Client: The target is a DUF3006 domain-containing protein from Halobacteria: MSATYTAVLDRIVDGETAVLLLEEDESVREERTVPVADLPEAGRHEGAVFELEVTEDSILEATYRPDAERERRERMQDRFDDLSERLSDE

The starting minibinder is: MRLIIKMWRRIEGTDELVLVDLQDGKYSEREARLNLRSHKRDYKRFSRNKFPDLKIVVEPSPDYKGGSVIIVYAKSGKIQLQIDFYFLEN

The predicted pose of the binder on its target:
């Protein structure tokens, strides 16, 4: 039985193992590791957002979502711009 | 378990900090720790990418066991932004 999750690449260990944080409603529910070589090359960086199809013991498919990654970055940017517009006046 | 995230910004022209954001999420203990890690990496990564000349310090919270603090310093040495992360029971 498989399920679909949104996941964020949290870190790459020893250049070989990607740590993915699986989310529901942008809350982290689970941590999984995969060989970094099993991920799409364009998404082999911290902060990359994926759509994963998973089973209890494996990842069946990982799709890199650069649009979702950009959208999250833009939301964080908007929050900081709203709160930190005065930083440039230093 | 509740994960509390408070964001403080320096008031322009002073050394005083004002609370500008508060998040209060309910999680299991494992989920709370994973969410703390995810948020810390997000803020640290974003701050470096957006404000490359700022100095960022990440330390354990002085006030809350298991908590963390991120402090973003301006070139002047003044605190521009402080983010507190900590857990509360019930």
């Amino acid at each position: 039985m498989s399920a679909t999750y949104t996941a964020v690449l949290d870190r790459i260990v020893d250049g070989e193992t990607a740590v993915l944080l699986l989310e529901e409603d942008e809350s982290v529910r689970e941590e999984r590791t995969v060989p970094v070589a099993d991920l799409p090359e364009a998404g082999r960086h911290e902060g990359a957002v994926f759509e994963l199809e998973v089973t209890e013991d494996s990842i069946l498919e990982a799709t890199y979502r650069p649009d979702a990654e950009r959208e999250r970055r833009e939301r964080m940017q908007d929050r900081f711009d709203d709160l930190s517009e005065r930083l440039s006046d230093e | 378990m509740r994960l509390i995230i408070k964001m403080w910004r320096r008031i322009e022209g002073t050394d005083e900090l004002v609370l500008v954001d508060l998040q209060d999420g309910k999680y299991s203990e494992r989920e709370a720790r994973l969410n703390l890690r995810s948020h810390k990496r997000d803020y640290k990564r974003f701050s470096r990418n957006k404000f490359p000349d700022l100095k960022i310090v990440v330390e354990p919270s002085p006030d809350y066991k298991g908590g963390s603090v991120i402090i973003v310093y301006a070139k002047s040495g003044k605190i521009q932004l402080q983010i507190d992360f900590y857990f509360l029971e019930n």

Consultant: Every structure and change in binding here comes from computation, not measurement.

Client: What about Arg41Tyr, Phe46Gln and Ser47Tyr in the binder's helix? Arg41 forms salt bridges with target Asp10 and Glu46, Phe46 rests on target Met76, Gln77 and Phe80, and Ser47 has no regular partner.

Consultant: This mutant greatly underperforms the start in silico and has no reliable binding mode. Losing charge pairing and aromatic packing together may explain it.

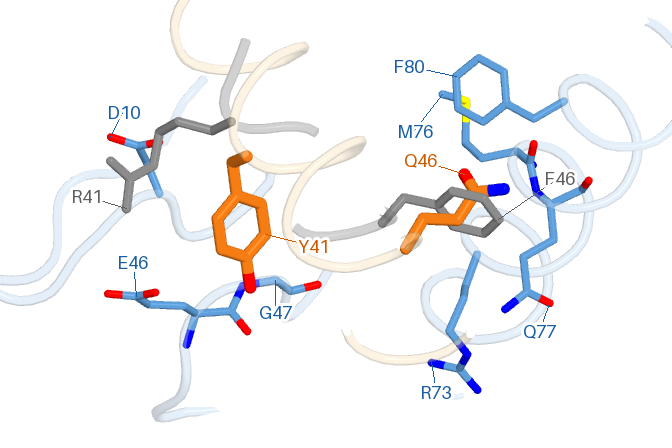
Phe46Gln and Arg41Tyr near target Asp10, Glu46, Met76 and Phe80, with old side chains gray, new ones orange and target residues blue. These views use one predicted model apiece and draw its polar contacts as dashes; the description keeps to bonds found in a majority of the models.

Client: And Arg37Trp with Arg45Pro? In the helix, Arg37 pairs with target Glu31 near target Arg11, while Arg45 touches target Glu46 and Gly47.

Consultant: Predicted binding is far worse, and the placement is uncertain. Tryptophan cannot keep the salt bridge, and proline probably distorts the helix.

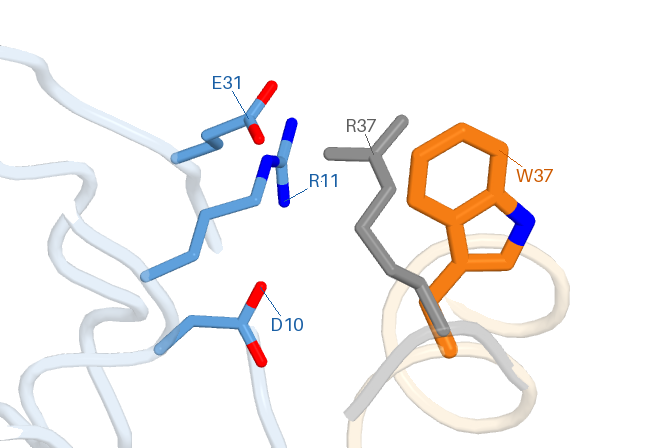
Arg37Trp near target Asp10, Arg11 and Glu31.

Client: Glu31Gln with Gln80Arg? The binder's helical Glu31 pairs with target Arg29, and its strand residue Gln80 contacts target Leu87.

Consultant: It performs about like the start in silico and is not kept. Gln31 still lies against target Arg29, while Arg80 only grazes target Leu87. The lost salt bridge seems dispensable here.

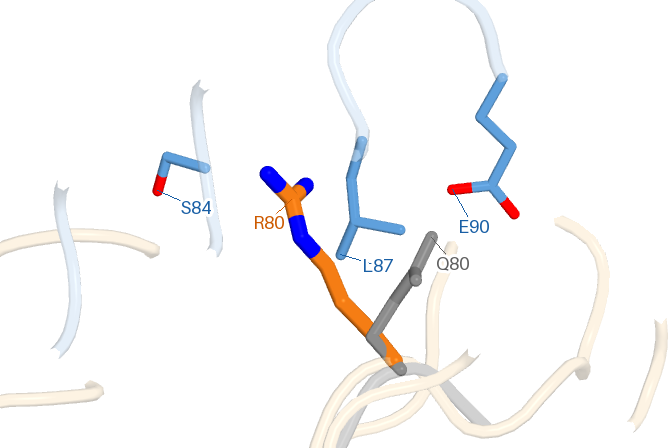
Gln80Arg near target Ser84, Leu87 and Glu90.

Client: What of Arg10Met, Asp21Val and Leu34Lys? On the strands, Arg10 pairs with target Glu90 and Asp21 lacks a consistent contact. Helical Leu34 sits against target Val28, Glu30 and Glu31.

Consultant: The mutant is predicted to bind far worse, with no dependable docking. Lysine may suit the nonpolar contact with target Val28 poorly, though its effect is not isolated.

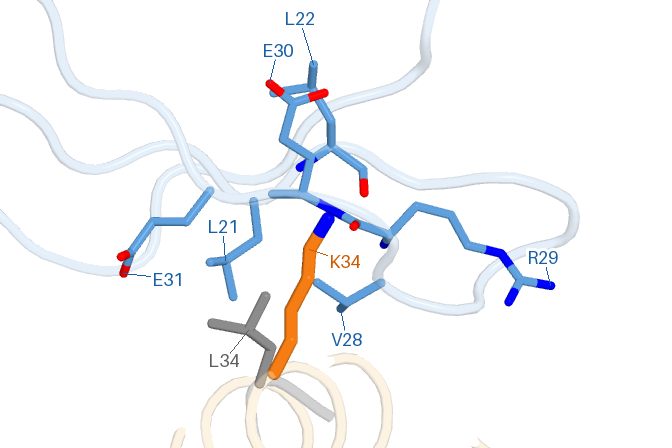
Leu34Lys, overlaid on the starting pose, near target Val28, Glu30 and Glu31.

Client: Arg10Asn, Gln23Tyr and Ser38Phe? Arg10 has that salt bridge, strand residue Gln23 has no steady partner, and helical Ser38 brushes target Leu21 and Val28.

Consultant: It underperforms in silico. Phe38 packs against target Val8, Leu21 and Val28, but the binder shifts and loses its salt bridges to target Glu90 and Glu46. Those losses may outweigh the added packing.

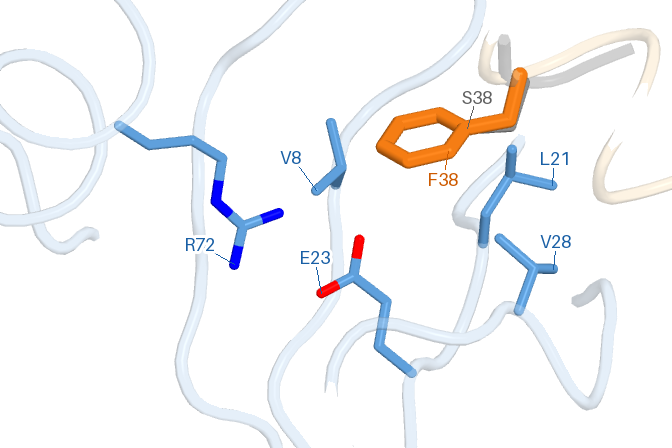
Ser38Phe near target Val8, Leu21 and Val28.

Client: How about Arg9Ile, Tyr27Asn and Leu81Trp, all on strands? Arg9 contacts target Leu83, Tyr27 skims target Ser27 and Arg29, and Leu81 makes no lasting contact.

Consultant: Predicted binding is about unchanged, so the start stays. In a shifted pose, Ile9 meets target Leu87 and Trp81 meets target Phe80. Lost salt bridges from binder Arg10 and Arg41 may cancel these hydrophobic gains.

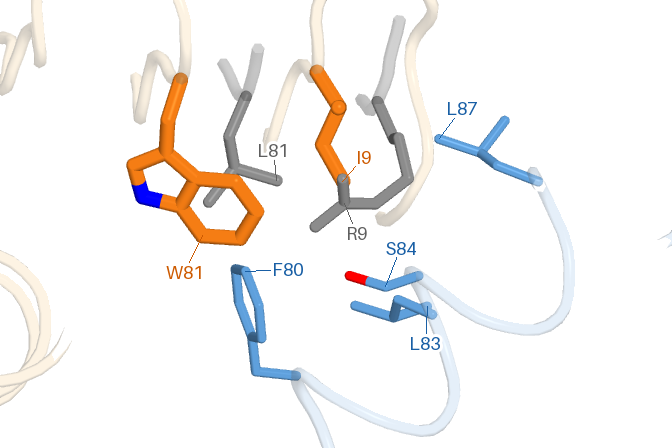
Arg9Ile and Leu81Trp near target Phe80, Leu83 and Leu87.

Client: Glu12Gln with Leu34Ala? Loop residue Glu12 lies near the similarly charged target Asp89, and Leu34 covers target Val28, Glu30 and Glu31.

Consultant: This pair is predicted to bind worse, without a clear placement. Glutamine should ease repulsion, so shrinking the leucine is the likelier cost.

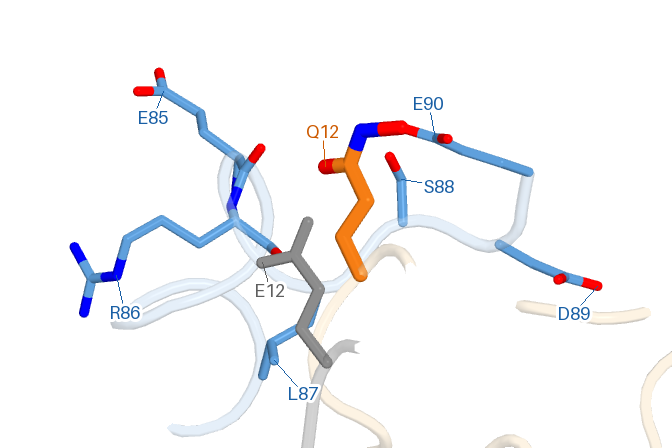
Glu12Gln near target Leu87, Ser88 and Asp89.

Client: Asp21Phe, Glu31Val and Phe46Ile? Asp21 is unengaged, binder Glu31 pairs with target Arg29, and Phe46 lies on the target helix.

Consultant: The mutant underperforms heavily in silico and finds no settled position. Valine and isoleucine branch close to the backbone, which may weaken the binder's helix, and isoleucine lacks phenylalanine's broad ring.

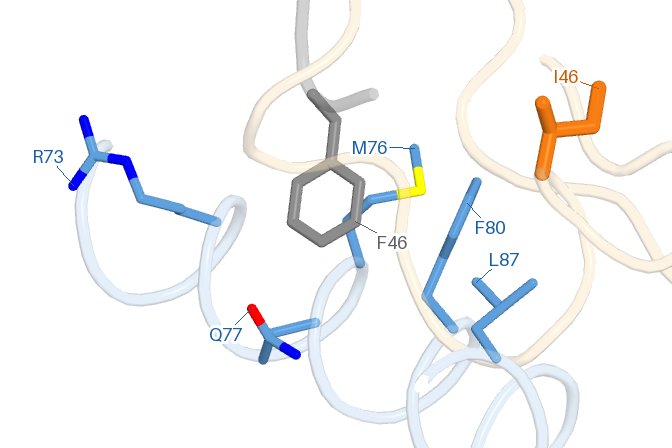
Phe46Ile, overlaid on the starting pose, near target Met76, Gln77 and Phe80.

Client: And Phe46Pro with Gln80His, replacing that same ring and the glutamine beside target Leu87?

Consultant: Binding is predicted to be far worse, with no trustworthy pose. Proline is the main suspect, since it removes both the ring and a backbone hydrogen-bond donor from the helix.

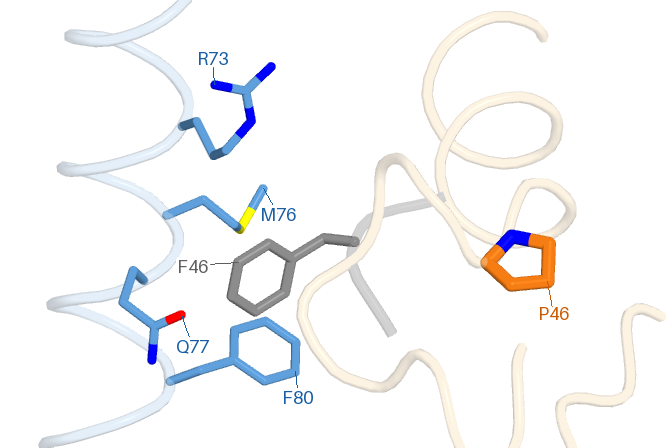
Phe46Pro, overlaid on the starting pose, near target Met76, Gln77 and Phe80.

Client: Asp21Glu with Asn35Tyr? Asp21 has no regular partner, while helical Asn35 hydrogen-bonds to the backbone of target Val28.

Consultant: In silico it underperforms by a wide margin, and its docking is unresolved. Tyrosine is probably too bulky to reproduce that short polar link.

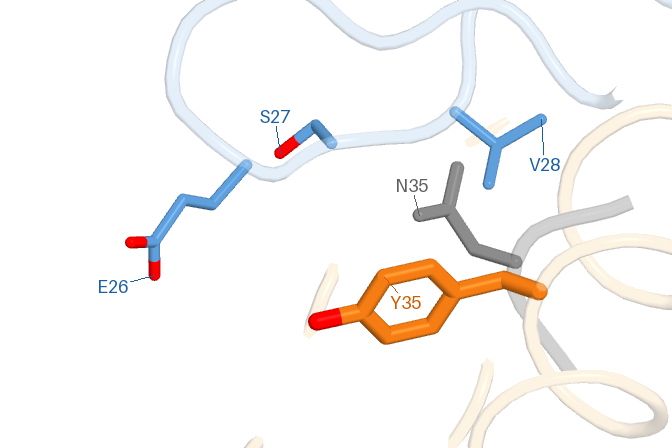
Asn35Tyr near target Glu26, Ser27 and Val28.

Client: What about Glu12Asp, Gln23Met and Arg41Val? Glu12 neighbors target Asp89, Gln23 is unengaged, and Arg41 bridges target Asp10 and Glu46.

Consultant: It is predicted to bind much worse, with no reliable arrangement. Valine cannot pair with either acid, a plausible cause, while aspartate keeps the loop's negative charge.

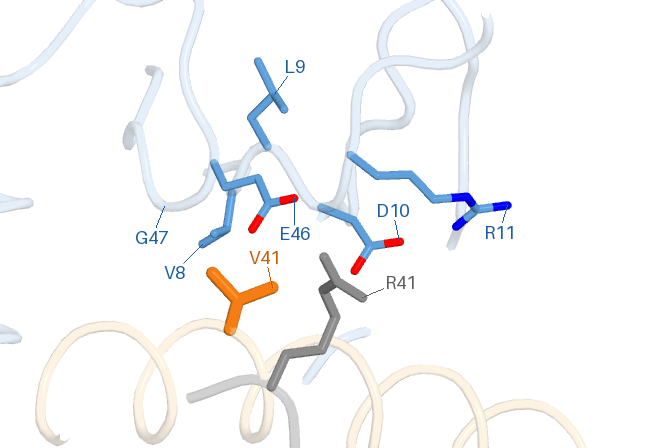
Arg41Val near target Asp10 and Glu46.

Client: Arg9Lys, Lys78Arg and Gln80His? Arg9 touches target Leu83, Gln80 touches target Leu87, and loop residue Lys78 has no steady partner.

Consultant: This mutant outperforms the start in silico and becomes the best design so far. Lys9 keeps the contact with target Leu83, while neither Arg78 nor His80 engages consistently. Binder Met7 now meets target Phe80 and binder Arg30 bonds to target Arg29's backbone, though binder Arg41 loses its links to target Glu46 and Asp10's backbone. The benefit may be indirect, as the substituted residues' contacts do not explain it.

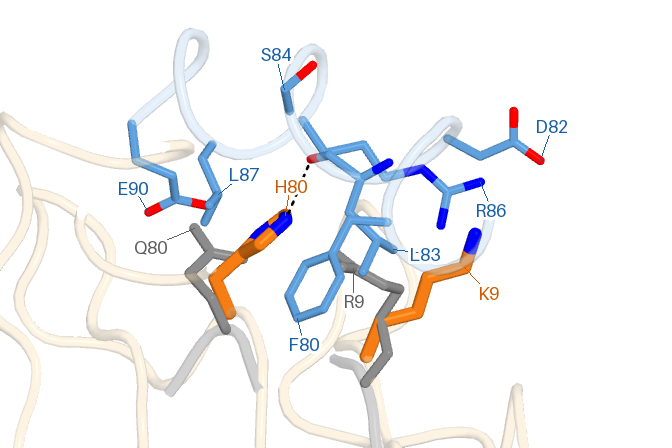
Arg9Lys and Gln80His near target Leu83, Ser84 and Leu87.

Client: On that design, what do Arg45Ile and Asn49Lys do? Both are helical: Arg45 bonds to target Glu46's backbone, and Asn49 has no lasting contact.

Consultant: The mutant is predicted to bind far better, so both carry forward. Ile45 only brushes target Gln77, while Lys49 packs against it. New hydrogen bonds join binder Phe46's backbone to target Gln77 and binder Lys9 to target Glu85's backbone, and binder Lys50 reaches target Asp81. Closer seating on the target helix may be the reason, but neither substitution can take sole credit.

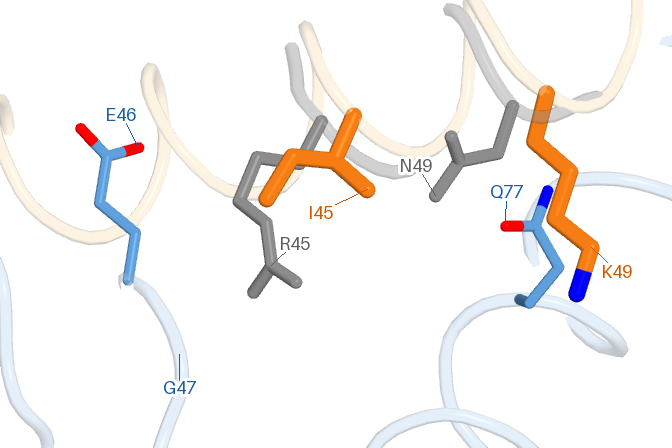
Arg45Ile and Asn49Lys near target Glu46, Gly47 and Gln77.

Client: Glu12Gln, Phe46Lys and Lys49Arg? Glu12 now touches target Leu87 and Ser88, Phe46 covers target Met76, Gln77 and Phe80, and Lys49 meets target Gln77.

Consultant: It underperforms the best design so far in silico. Those contacts persist, but Lys46 brings charge to a largely nonpolar patch, and Arg49 approaches the positive target Arg73. Either could be costly.

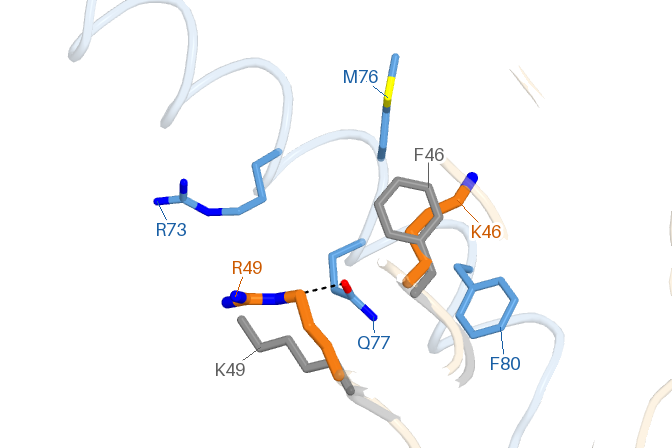
Phe46Lys and Lys49Arg near target Arg73, Met76, Gln77 and Phe80.

Client: Arg30Trp with Arg37Thr, in the helix? Arg30 bonds to target Arg29's backbone, and Arg37 pairs with target Glu31.

Consultant: Predicted binding is far worse, and no clear pose emerges. As with the earlier mutant at position 37, losing the salt bridge may matter, but both carry another substitution.

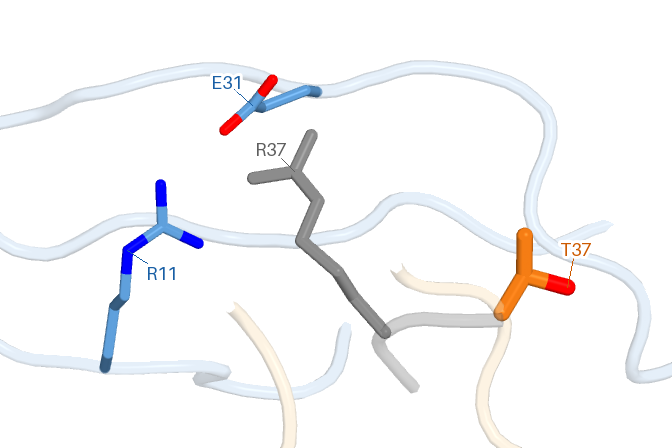
Arg37Thr, overlaid on the earlier design's pose, near target Arg11 and Glu31.

Client: Glu31Met with Arg41Ser? The old side chains pair with target Arg29 and Asp10, respectively.

Consultant: This mutant underperforms sharply in silico. Met31 still leans on target Arg29, but Ser41 scarcely reaches target Asp10. Since the mutant containing Glu31Gln tolerates losing its salt bridge, Arg41 looks like the greater loss.

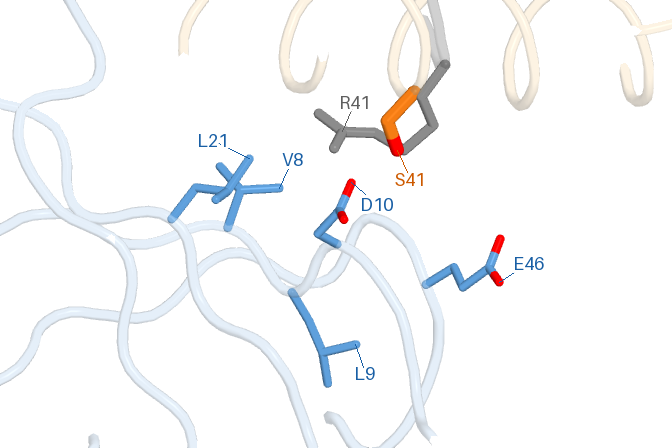
Arg41Ser near target Val8, Asp10 and Glu46.

Client: And Glu31Tyr with Asp53Glu? Binder Glu31 pairs with target Arg29, and loop residue Asp53 with target Arg86.

Consultant: It is predicted to bind worse. Tyr31 stays against target Arg29, Glu53 has no steady partner, and the binder shifts. Giving up both salt bridges may be responsible.

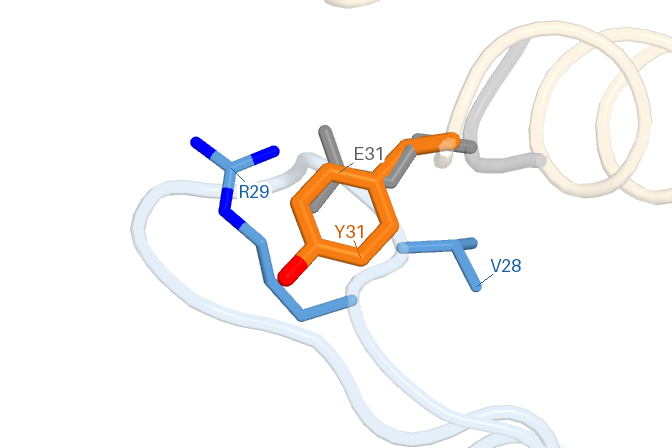
Glu31Tyr near target Val28 and Arg29.

Client: Which design is best overall?

Consultant: The one carrying Arg9Lys, Arg45Ile, Asn49Lys, Lys78Arg and Gln80His, which has a confidently modelled interface and is predicted to bind far better than the start: MRLIIKMWKRIEGTDELVLVDLQDGKYSEREARLNLRSHKRDYKIFSRKKFPDLKIVVEPSPDYKGGSVIIVYAKSGRIHLQIDFYFLEN

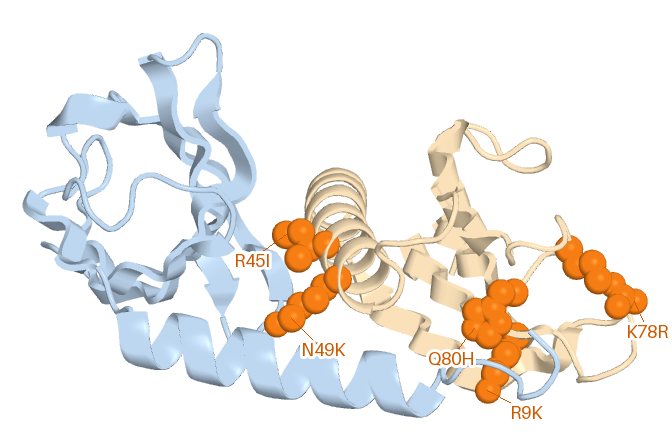
The final complex, with the target pale blue, the binder pale orange and side chains differing from the start as orange spheres.

Client: What does this target want from a binder?

Consultant: The predictions favor an intact helix combining nonpolar packing with well-placed positive charges, though grouped substitutions make each role an inference. That means aromatic Phe46 against target Met76 and Phe80, hydrophobic Leu34 against target Val28, and compact, polar Asn35 at that valine's backbone. Binder Arg37 and Arg41 supply long, positive side chains for target Glu31 and Asp10.

They also favor Ile45 together with Lys49 beside target Gln77, while binder Met7 and Lys9 reach target Phe80 and Glu85. The charge at binder position 31 appears negotiable. They disfavor helical prolines, small or charged replacements for Leu34, bulk at position 35, and giving up Phe46's ring or the charge on Arg37 or Arg41.